# Nanobody variants against a Porphyromonadaceae cupin domain protein

The target was a cupin domain protein from Porphyromonadaceae: MLGQEISEFGHILSNDQLSVVHVDLPKGKKIAPHDHKGQDIFFSVVKGQVKATLNESEEHTLSPGTLLRFDGDVFIGIEALVDSEFFVYLINL

The starting nanobody, numbered sequentially along its chain, was: QLQLVESGGGLVQAGGSMRLSCAASRNDGINEMGWHRQAPGKQRELVAKIIDDEPTYADSVKGRFTISRDNTKNTVYLQMNSLKVEDTAVYYCAASTALLWKIYWGQGTQVTVSS

Predicted structure:
């Protein structure tokens, strides 16, 4: 197969170039601030709406269709404003 | 620091069986554990993972390999049956907390399947 369809949750791909995580985050649940040193991060909401907070100060309200990119030295925190699903792409530098 | 210790690798003849074990030094909110492998000249690939007791397998090992987890010991096992020469690789234990998007790797254990 030339293409691989992957829809399960968790760490769905991990190789020398990147990791991909598929997350299901229920309304009101939070991901505590943390960093990903050595990586460049792309964050894409598939369903719902989340509030992303960078370095515990810069806030972004994200919905499907908007991509958020940030350097892995930045601390990222997430709060699901409604039941939400998103992909995280972590590019190894 | 969370550490993963693999054991159980070695040399086995084709058609044989082998069981790999991986113990995590502490729980640290781990909800996903699994095994990846890397053969010479190839990229590391998923073999099997288990998330909250739900296993997932690569197509190449379905029906031959079984992953299981002992939650009381923070340990994951890979039972490998009907081994083939193409299963020869370094097998890496992986553990993660999906919510923090972090993955931890063991140092790897060599599995060599001879014909």
């Amino acid at each position: 197969m030339l293409g691989q369809e992957i829809s399960e949750f968790g760490h769905i791909l991990s190789n020398d170039q990147l990791s991909v995580v598929h997350v299901d985050l229920p309304k009101g649940k939070k991901i505590a601030p943390h960093d990903h040193k050595g990586q460049d991060i792309f964050f894409s909401v598939v369903k719902g709406q989340v509030k992303a907070t960078l370095n515990e100060s810069e806030e972004h309200t994200l919905s499907p269709g908007t991509l958020l990119r940030f350097d892995g030295d930045v601390f990222i925190g997430i709060e699901a404003l409604v039941d939400s699903e998103f992909f995280v792409y972590l590019i190894n530098l | 620091q969370l550490q993963l210790v693999e054991s159980g690798g070695g040399l086995v003849q084709a058609g044989g069986s082998m069981r790999l074990s991986c113990a995590a030094s502490r729980n640290d909110g781990i909800n996903e554990m699994g095994w990846h492998r890397q053969a010479p000249g190839k990229q590391r690939e998923l073999v099997a993972k288990i998330i909250d007791d739900e296993p997932t397998y690569a197509d190449s090992v379905k029906g031959r390999f079984t992953i299981s987890r002992d939650n009381t010991k923070n340990t994951v096992y890979l039972q490998m049956n009907s081994l083939k020469v193409e299963d020869t690789a370094v097998y890496y234990c992986a553990a993660s907390t999906a919510l923090l998007w972090k993955i931890y790797w063991g140092q790897g254990t060599q599995v060599t399947v001879s014909s």

Every structure and outcome here was computed by a predictive model, and no binding was measured.

## The CDR3 tip

The first candidate changed binder tryptophan 101 to glutamine. The tryptophan sat in a target pocket lined by Val21, Ile31, His34, His36, Phe43, Ile76, Ile78, Phe86, Val88 and Leu90. Computed binding went down, so the starting design remained the template, the best design so far and the basis for the next mutation. The mutant could not be placed reliably, probably because a smaller, polar side chain suits such a greasy cavity poorly.

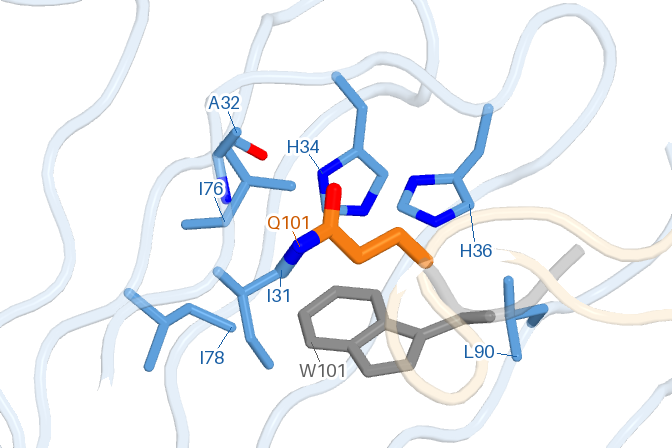
Tryptophan 101 (gray) to glutamine (orange), with target residues in blue, including Ile31, His34, His36 and Ile76. Throughout, dashed lines are the polar contacts of just the one model drawn; a bond that most other predictions lack is treated as absent in the text.

## CDR2 and the target's Glu8 to Gly10 loop

Binder threonine 56, which only grazed target Glu8, was mutated to arginine. Predicted binding stayed about level, and the template was kept. Arg56 lay against Glu8 and formed a salt bridge with it, but the cost of desolvating and ordering a long side chain may have cancelled the benefit.

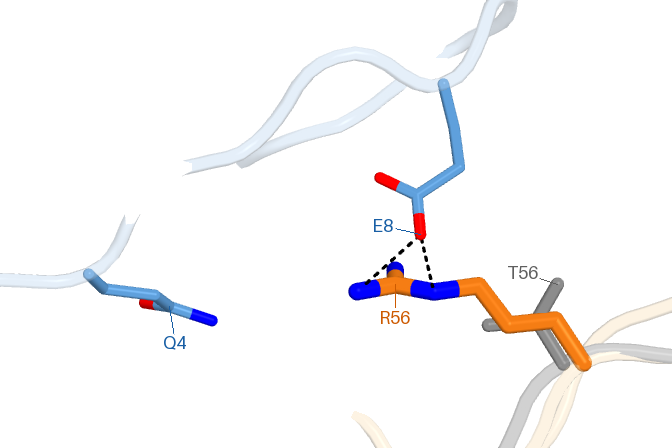
Threonine 56 to arginine, with target Gln4 and Glu8.

Next came isoleucine 51 to leucine, at a binder position in marginal contact with target Phe9 and Gly10. This candidate was predicted to bind better and became the template. Leu51 rested against Phe9, suggesting that moving the side-chain branch outward improved the fit to the ring. Elsewhere, binder Glu32 gained a hydrogen bond to target His11, while binder Trp101 lost its packing with target His34.

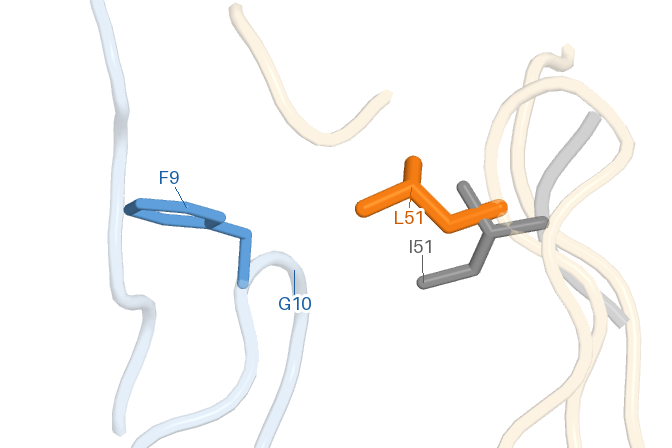
Isoleucine 51 to leucine, with target Phe9 and Gly10.

## CDR3 between His11 and the pocket

Binder isoleucine 103, which leaned on target His11, was changed to threonine. Computed binding fell sharply. No trustworthy arrangement of the complex emerged, so a loss of hydrophobic cover over the histidine is only a guess at the cause.

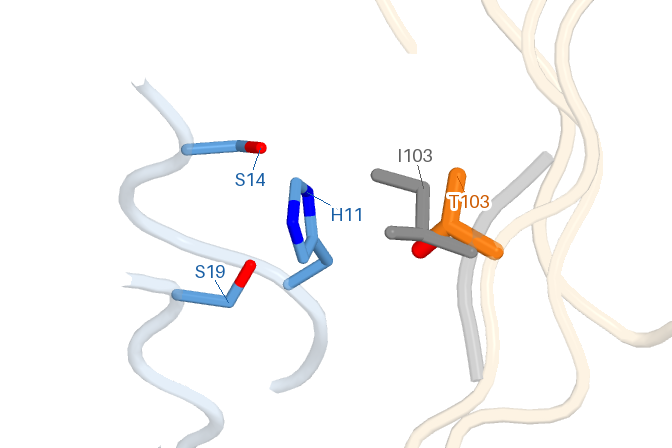
Isoleucine 103 to threonine, with target His11, Ser14 and Ser19.

Another candidate took the same isoleucine 103 to arginine. It was predicted to bind worse than the template, and isoleucine stayed. Arg103 still lay against target His11, and the backbone of binder Lys102 gained a hydrogen bond to that residue. However, binder Glu32 lost a hydrogen bond to His11 and its packing against target Gly10 and His11, which may have outweighed the gain.

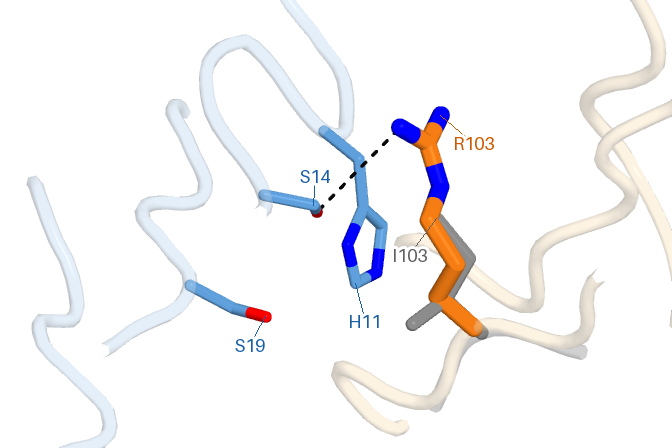
Isoleucine 103 to arginine, with target His11, Ser14 and Ser19.

Tryptophan 101 to tyrosine altered the binder residue lodged among target Val21, Phe43, Phe86 and their neighbors. The drop in computed binding was large, and the nanobody's position became uncertain. An aromatic ring alone was apparently not enough: tyrosine is smaller than tryptophan and would bring a hydroxyl into mostly nonpolar surroundings.

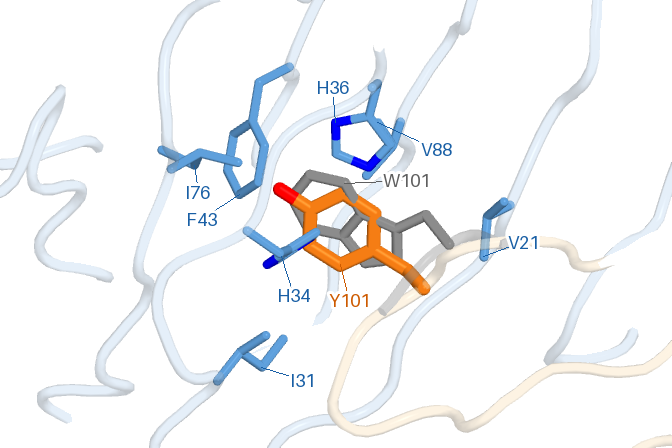
Tryptophan 101 to tyrosine, with target residues including Val21, His36, Phe43 and Val88.

Binder leucine 99, in contact with target Ile31, was mutated to phenylalanine. Predicted binding was essentially unchanged, so leucine was retained. The ring settled against target Leu25 instead, which looked like an even trade of one hydrophobic contact for another.

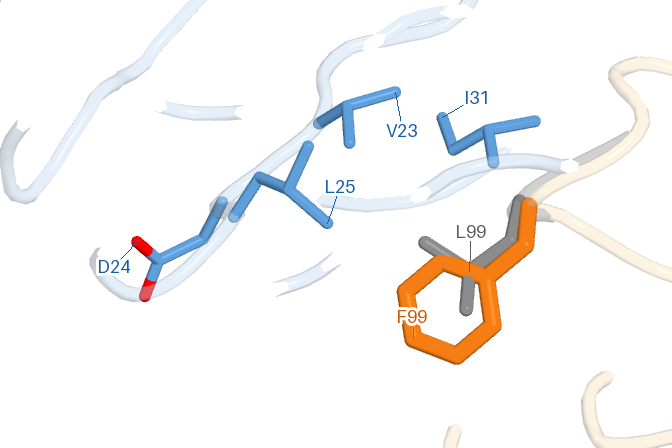
Leucine 99 to phenylalanine, with target Val23, Asp24, Leu25 and Ile31.

Threonine 97 to aspartate changed a binder residue that only brushed target His11. Computed binding went up, and Asp97 joined Leu51 in the template. The aspartate touched His11 just as lightly, so the contacts do not explain the improvement.

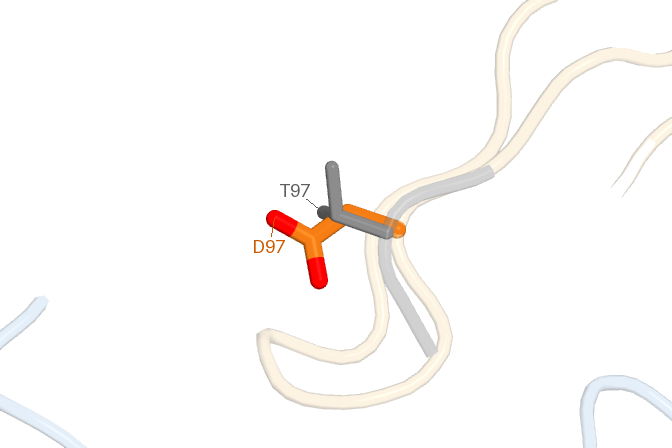
Threonine 97 to aspartate, with no target residue near enough to be drawn.

## CDR2 beside Phe9 and Glu8

Binder leucine 51, seated against target Phe9, was changed to tryptophan. This candidate was predicted to bind far worse. Trp51 gave up Phe9 and merely skimmed target Gly10. Binder Ala98 gained contact with Gly10, but binder Glu32 lost its packing there, along with packing and a hydrogen bond at target His11. The indole was probably too bulky for a site that suited leucine.

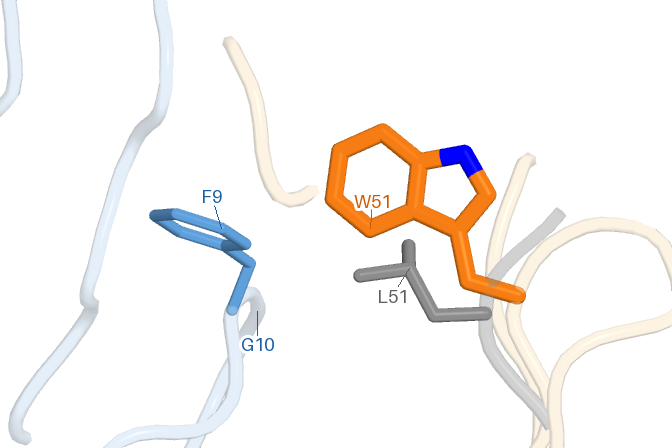
Leucine 51 to tryptophan, with target Phe9 and Gly10.

In this template binder threonine 56 rested against target Glu8, and it was now mutated to lysine. Computed binding declined. Lys56 hardly reached Glu8, and binder Glu32 lost a hydrogen bond to target His11. Taken with the neutral arginine result, this suggested that a positive charge near Glu8 brings no benefit by itself.

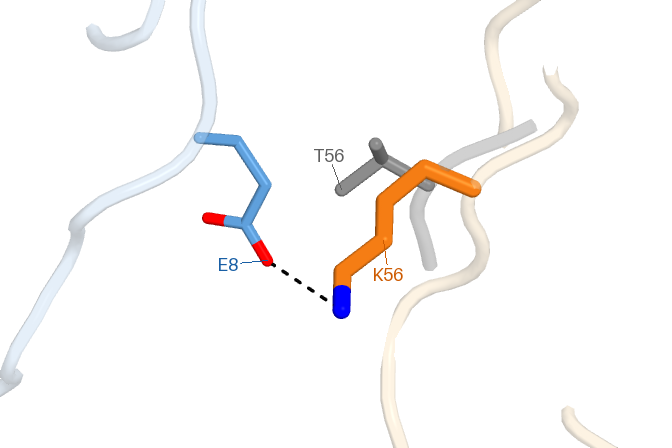
Threonine 56 to lysine, with target Glu8.

## CDR3 in and around the pocket

Tryptophan 101 to threonine replaced the binder side chain touching target Val21, His36, Phe43, Ile76, Ile78, Phe86, Val88 and Leu90. Predicted binding dropped steeply. The complex could not be modelled with confidence, and so short a side chain would presumably leave the pocket mostly empty.

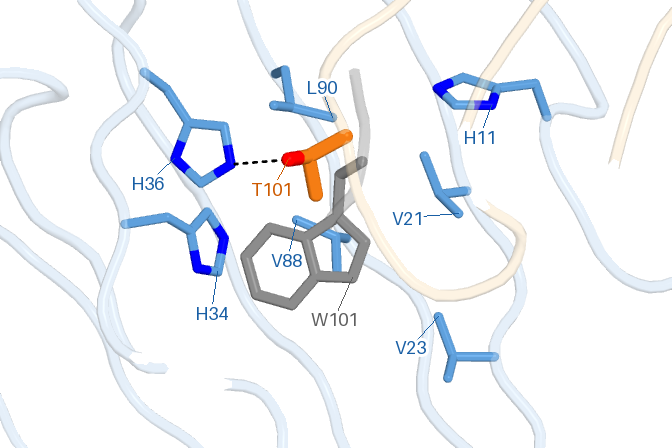
Tryptophan 101 to threonine, with target residues including Val21, His36, Val88 and Leu90.

Isoleucine 103 to threonine was then tried on the template carrying Asp97, where the binder's isoleucine still lay on target His11. Computed binding went down, though less severely than before. This time Thr103 was modelled with a hydrogen bond to His11, apparently a poor substitute for nonpolar packing.

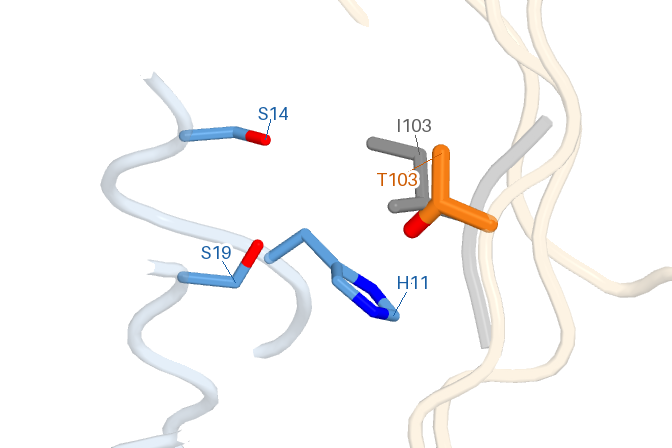
Isoleucine 103 to threonine, with target His11, Ser14 and Ser19.

Binder leucine 100 was mutated to phenylalanine. The leucine nestled against target His34, while its backbone hydrogen-bonded to His34 and His36. The candidate was predicted to bind worse. Phe100 spread across target Ile31, Ala32 and His34 and kept the bond to His36, but lost the one to His34. That backbone bond may have been worth more than the added surface.

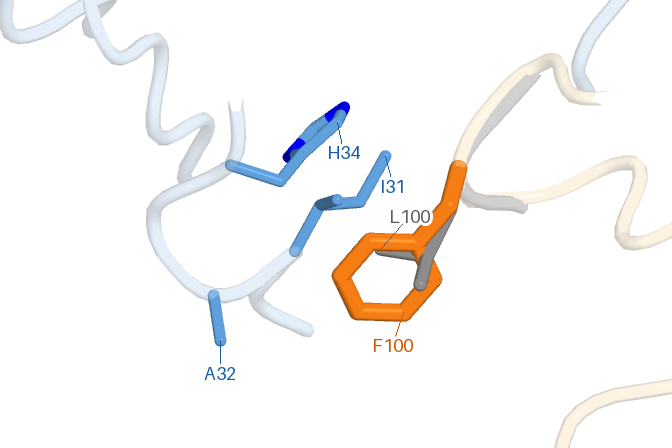
Leucine 100 to phenylalanine, with target Ile31, Ala32 and His34.

Leucine 99 to isoleucine altered a binder residue that by now made only glancing contact with target Val23, Leu25, Lys29 and Ile31. Computed binding decreased. Ile99 actually sat more closely against Ile31, so the contacts offer no clear cause. Branching next to the backbone, which leucine and phenylalanine both lack, may have strained the loop here.

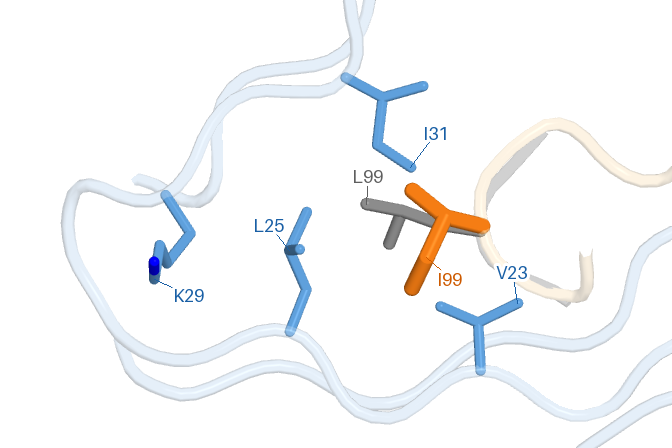
Leucine 99 to isoleucine, with target Val23, Leu25, Lys29 and Ile31.

## CDR2 and the target backbone

Binder lysine 49, hydrogen-bonded to the backbone of target Phe9 and His11, was changed to methionine. Predicted binding weakened, and lysine stayed. Met49 made only faint contact with those residues, although binder Lys102 gained packing against target His36. Methionine has a similar reach but no amino group to donate hydrogen bonds, which likely accounts for the loss.

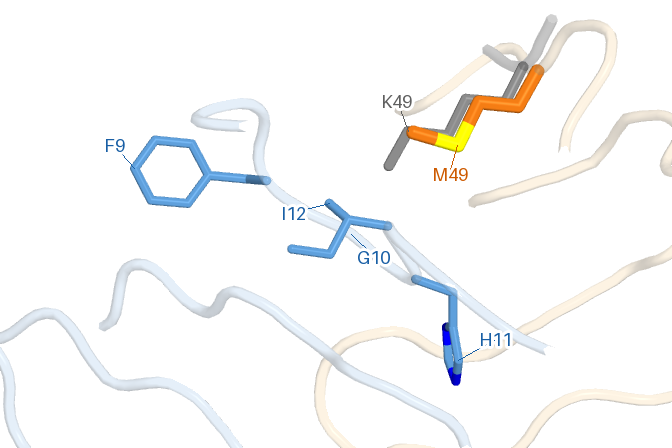
Lysine 49 to methionine, with target Phe9, Gly10, His11 and Ile12.

## CDR3 from the pocket to Gly10 and His11

Tryptophan 101 to leucine put an aliphatic side chain where the binder's indole had met target Phe43, Phe86 and the rest of the pocket lining. Computed binding went down a long way. Leu101 lay against target Ile31 and His34 and made a backbone hydrogen bond to His36, while binder Leu100 lost its hold on His34 and His36. The loop seemed to have slipped, suggesting that the pocket needs tryptophan's size and shape as well as its hydrophobicity.

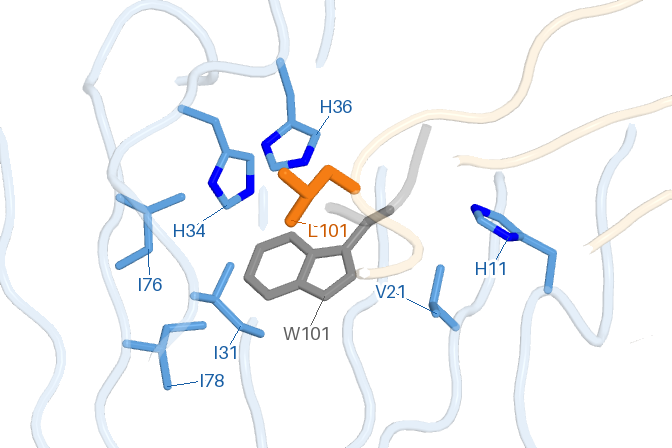
Tryptophan 101 to leucine, with target residues including Ile31, His34 and His36.

Binder alanine 98, just within reach of target Gly10, His11, Val21 and Val23, was mutated to valine. The candidate was predicted to bind better, and Val98 was carried forward. It fitted against Gly10, where the absence of a side chain probably left room for extra methyl groups. That apparently outweighed the loss of hydrogen bonds from binder Glu32 to His11 and from binder Lys49 to the His11 backbone.

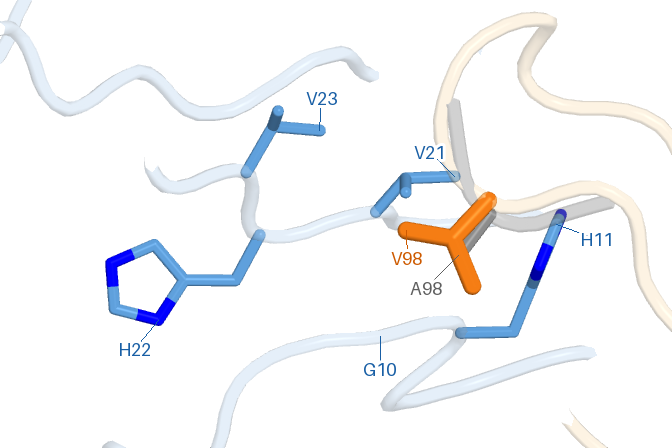
Alanine 98 to valine, with target Gly10, His11, Val21, His22 and Val23.

Leucine 100 to serine changed the binder residue that covered target His34 and bonded through its backbone to His34 and His36. A large fall in computed binding followed. Ser100 kept the backbone bonds but not the packing. Binder Asp28 gained a salt bridge to target Lys29, and binder Leu99 closed on Lys29 and Ile31, while binder Glu32 and Lys49 lost contacts along target Phe9 to His11. Since phenylalanine had also fared worse, leucine's size may help seat the whole interface.

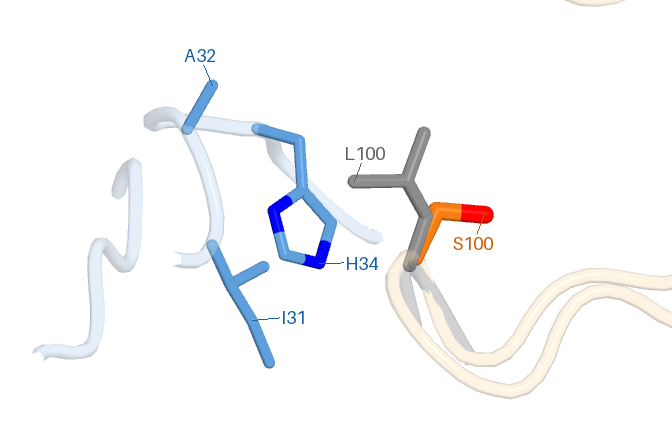
Leucine 100 to serine, with target Ile31, Ala32 and His34.

Binder serine 96, which lay against target His11 and hydrogen-bonded to it, was changed to threonine. Computed binding rose, making this the new template. Thr96 kept the packing without the hydrogen bond, and the binder's framework residue Trp105 also came into contact with His11. As at position 103, nonpolar cover of this histidine seemed to count for more than a hydrogen bond to it.

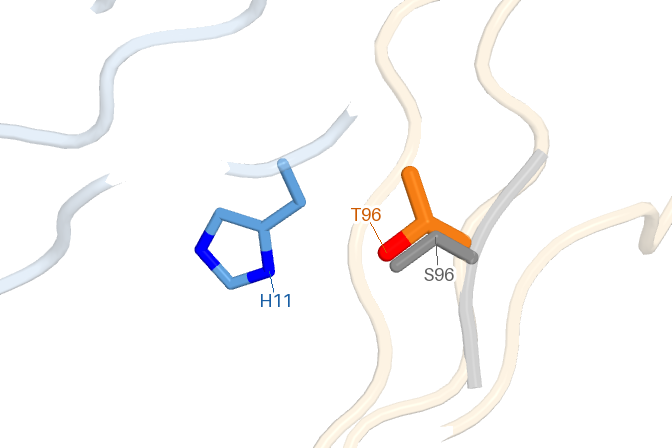
Serine 96 to threonine, with target His11.

## The whole interface

The best design combined isoleucine 51 to leucine, serine 96 to threonine, threonine 97 to aspartate and alanine 98 to valine. It was predicted to bind far better than the starting nanobody, with a confidently modelled interface.

Its sequence was: QLQLVESGGGLVQAGGSMRLSCAASRNDGINEMGWHRQAPGKQRELVAKILDDEPTYADSVKGRFTISRDNTKNTVYLQMNSLKVEDTAVYYCAATDVLLWKIYWGQGTQVTVSS

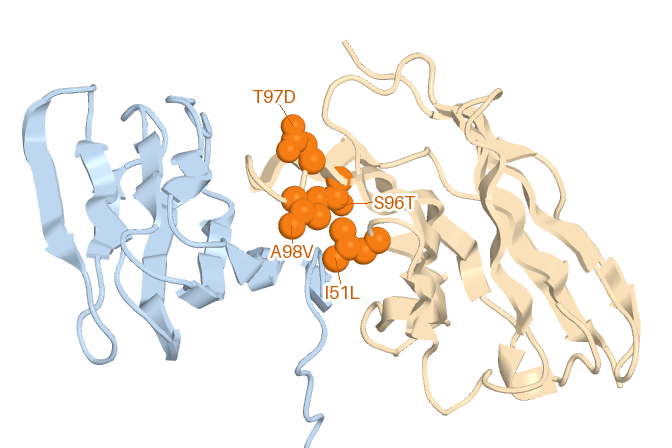
The final complex, with the target in pale blue, the binder in pale orange and the side chains that differ from the start as orange spheres.

Above all, the predictions favored tryptophan at binder position 101, filling the hydrophobic pocket formed largely by the target's strands. Glutamine, tyrosine, threonine and leucine all lowered computed binding. Beside it, leucine was preferred at 100, where it covered target His34 while its backbone bonded to His34 and His36. Binder Lys102, never varied, added a salt bridge to target Asp35 and a hydrogen bond to its backbone.

Along target Glu8 to His11, the predictions favored modest side chains with nonpolar surface: binder Leu51 on Phe9, Val98 on Gly10, and Thr96 and Ile103 around His11, joined there by framework Trp105. Binder Lys49 and Glu32 supplied hydrogen bonds to this stretch's backbone. Aspartate was preferred at binder position 97 for no evident structural reason, and position 99 accepted leucine or phenylalanine but fared worse with isoleucine.

The predictions argued against giving the binder a large aromatic at 51 or 100, serine at 100, threonine or arginine at 103, or methionine in place of the hydrogen bond donor at 49. They offered no reason to trade threonine at 56 for a positive charge, even one that formed a salt bridge.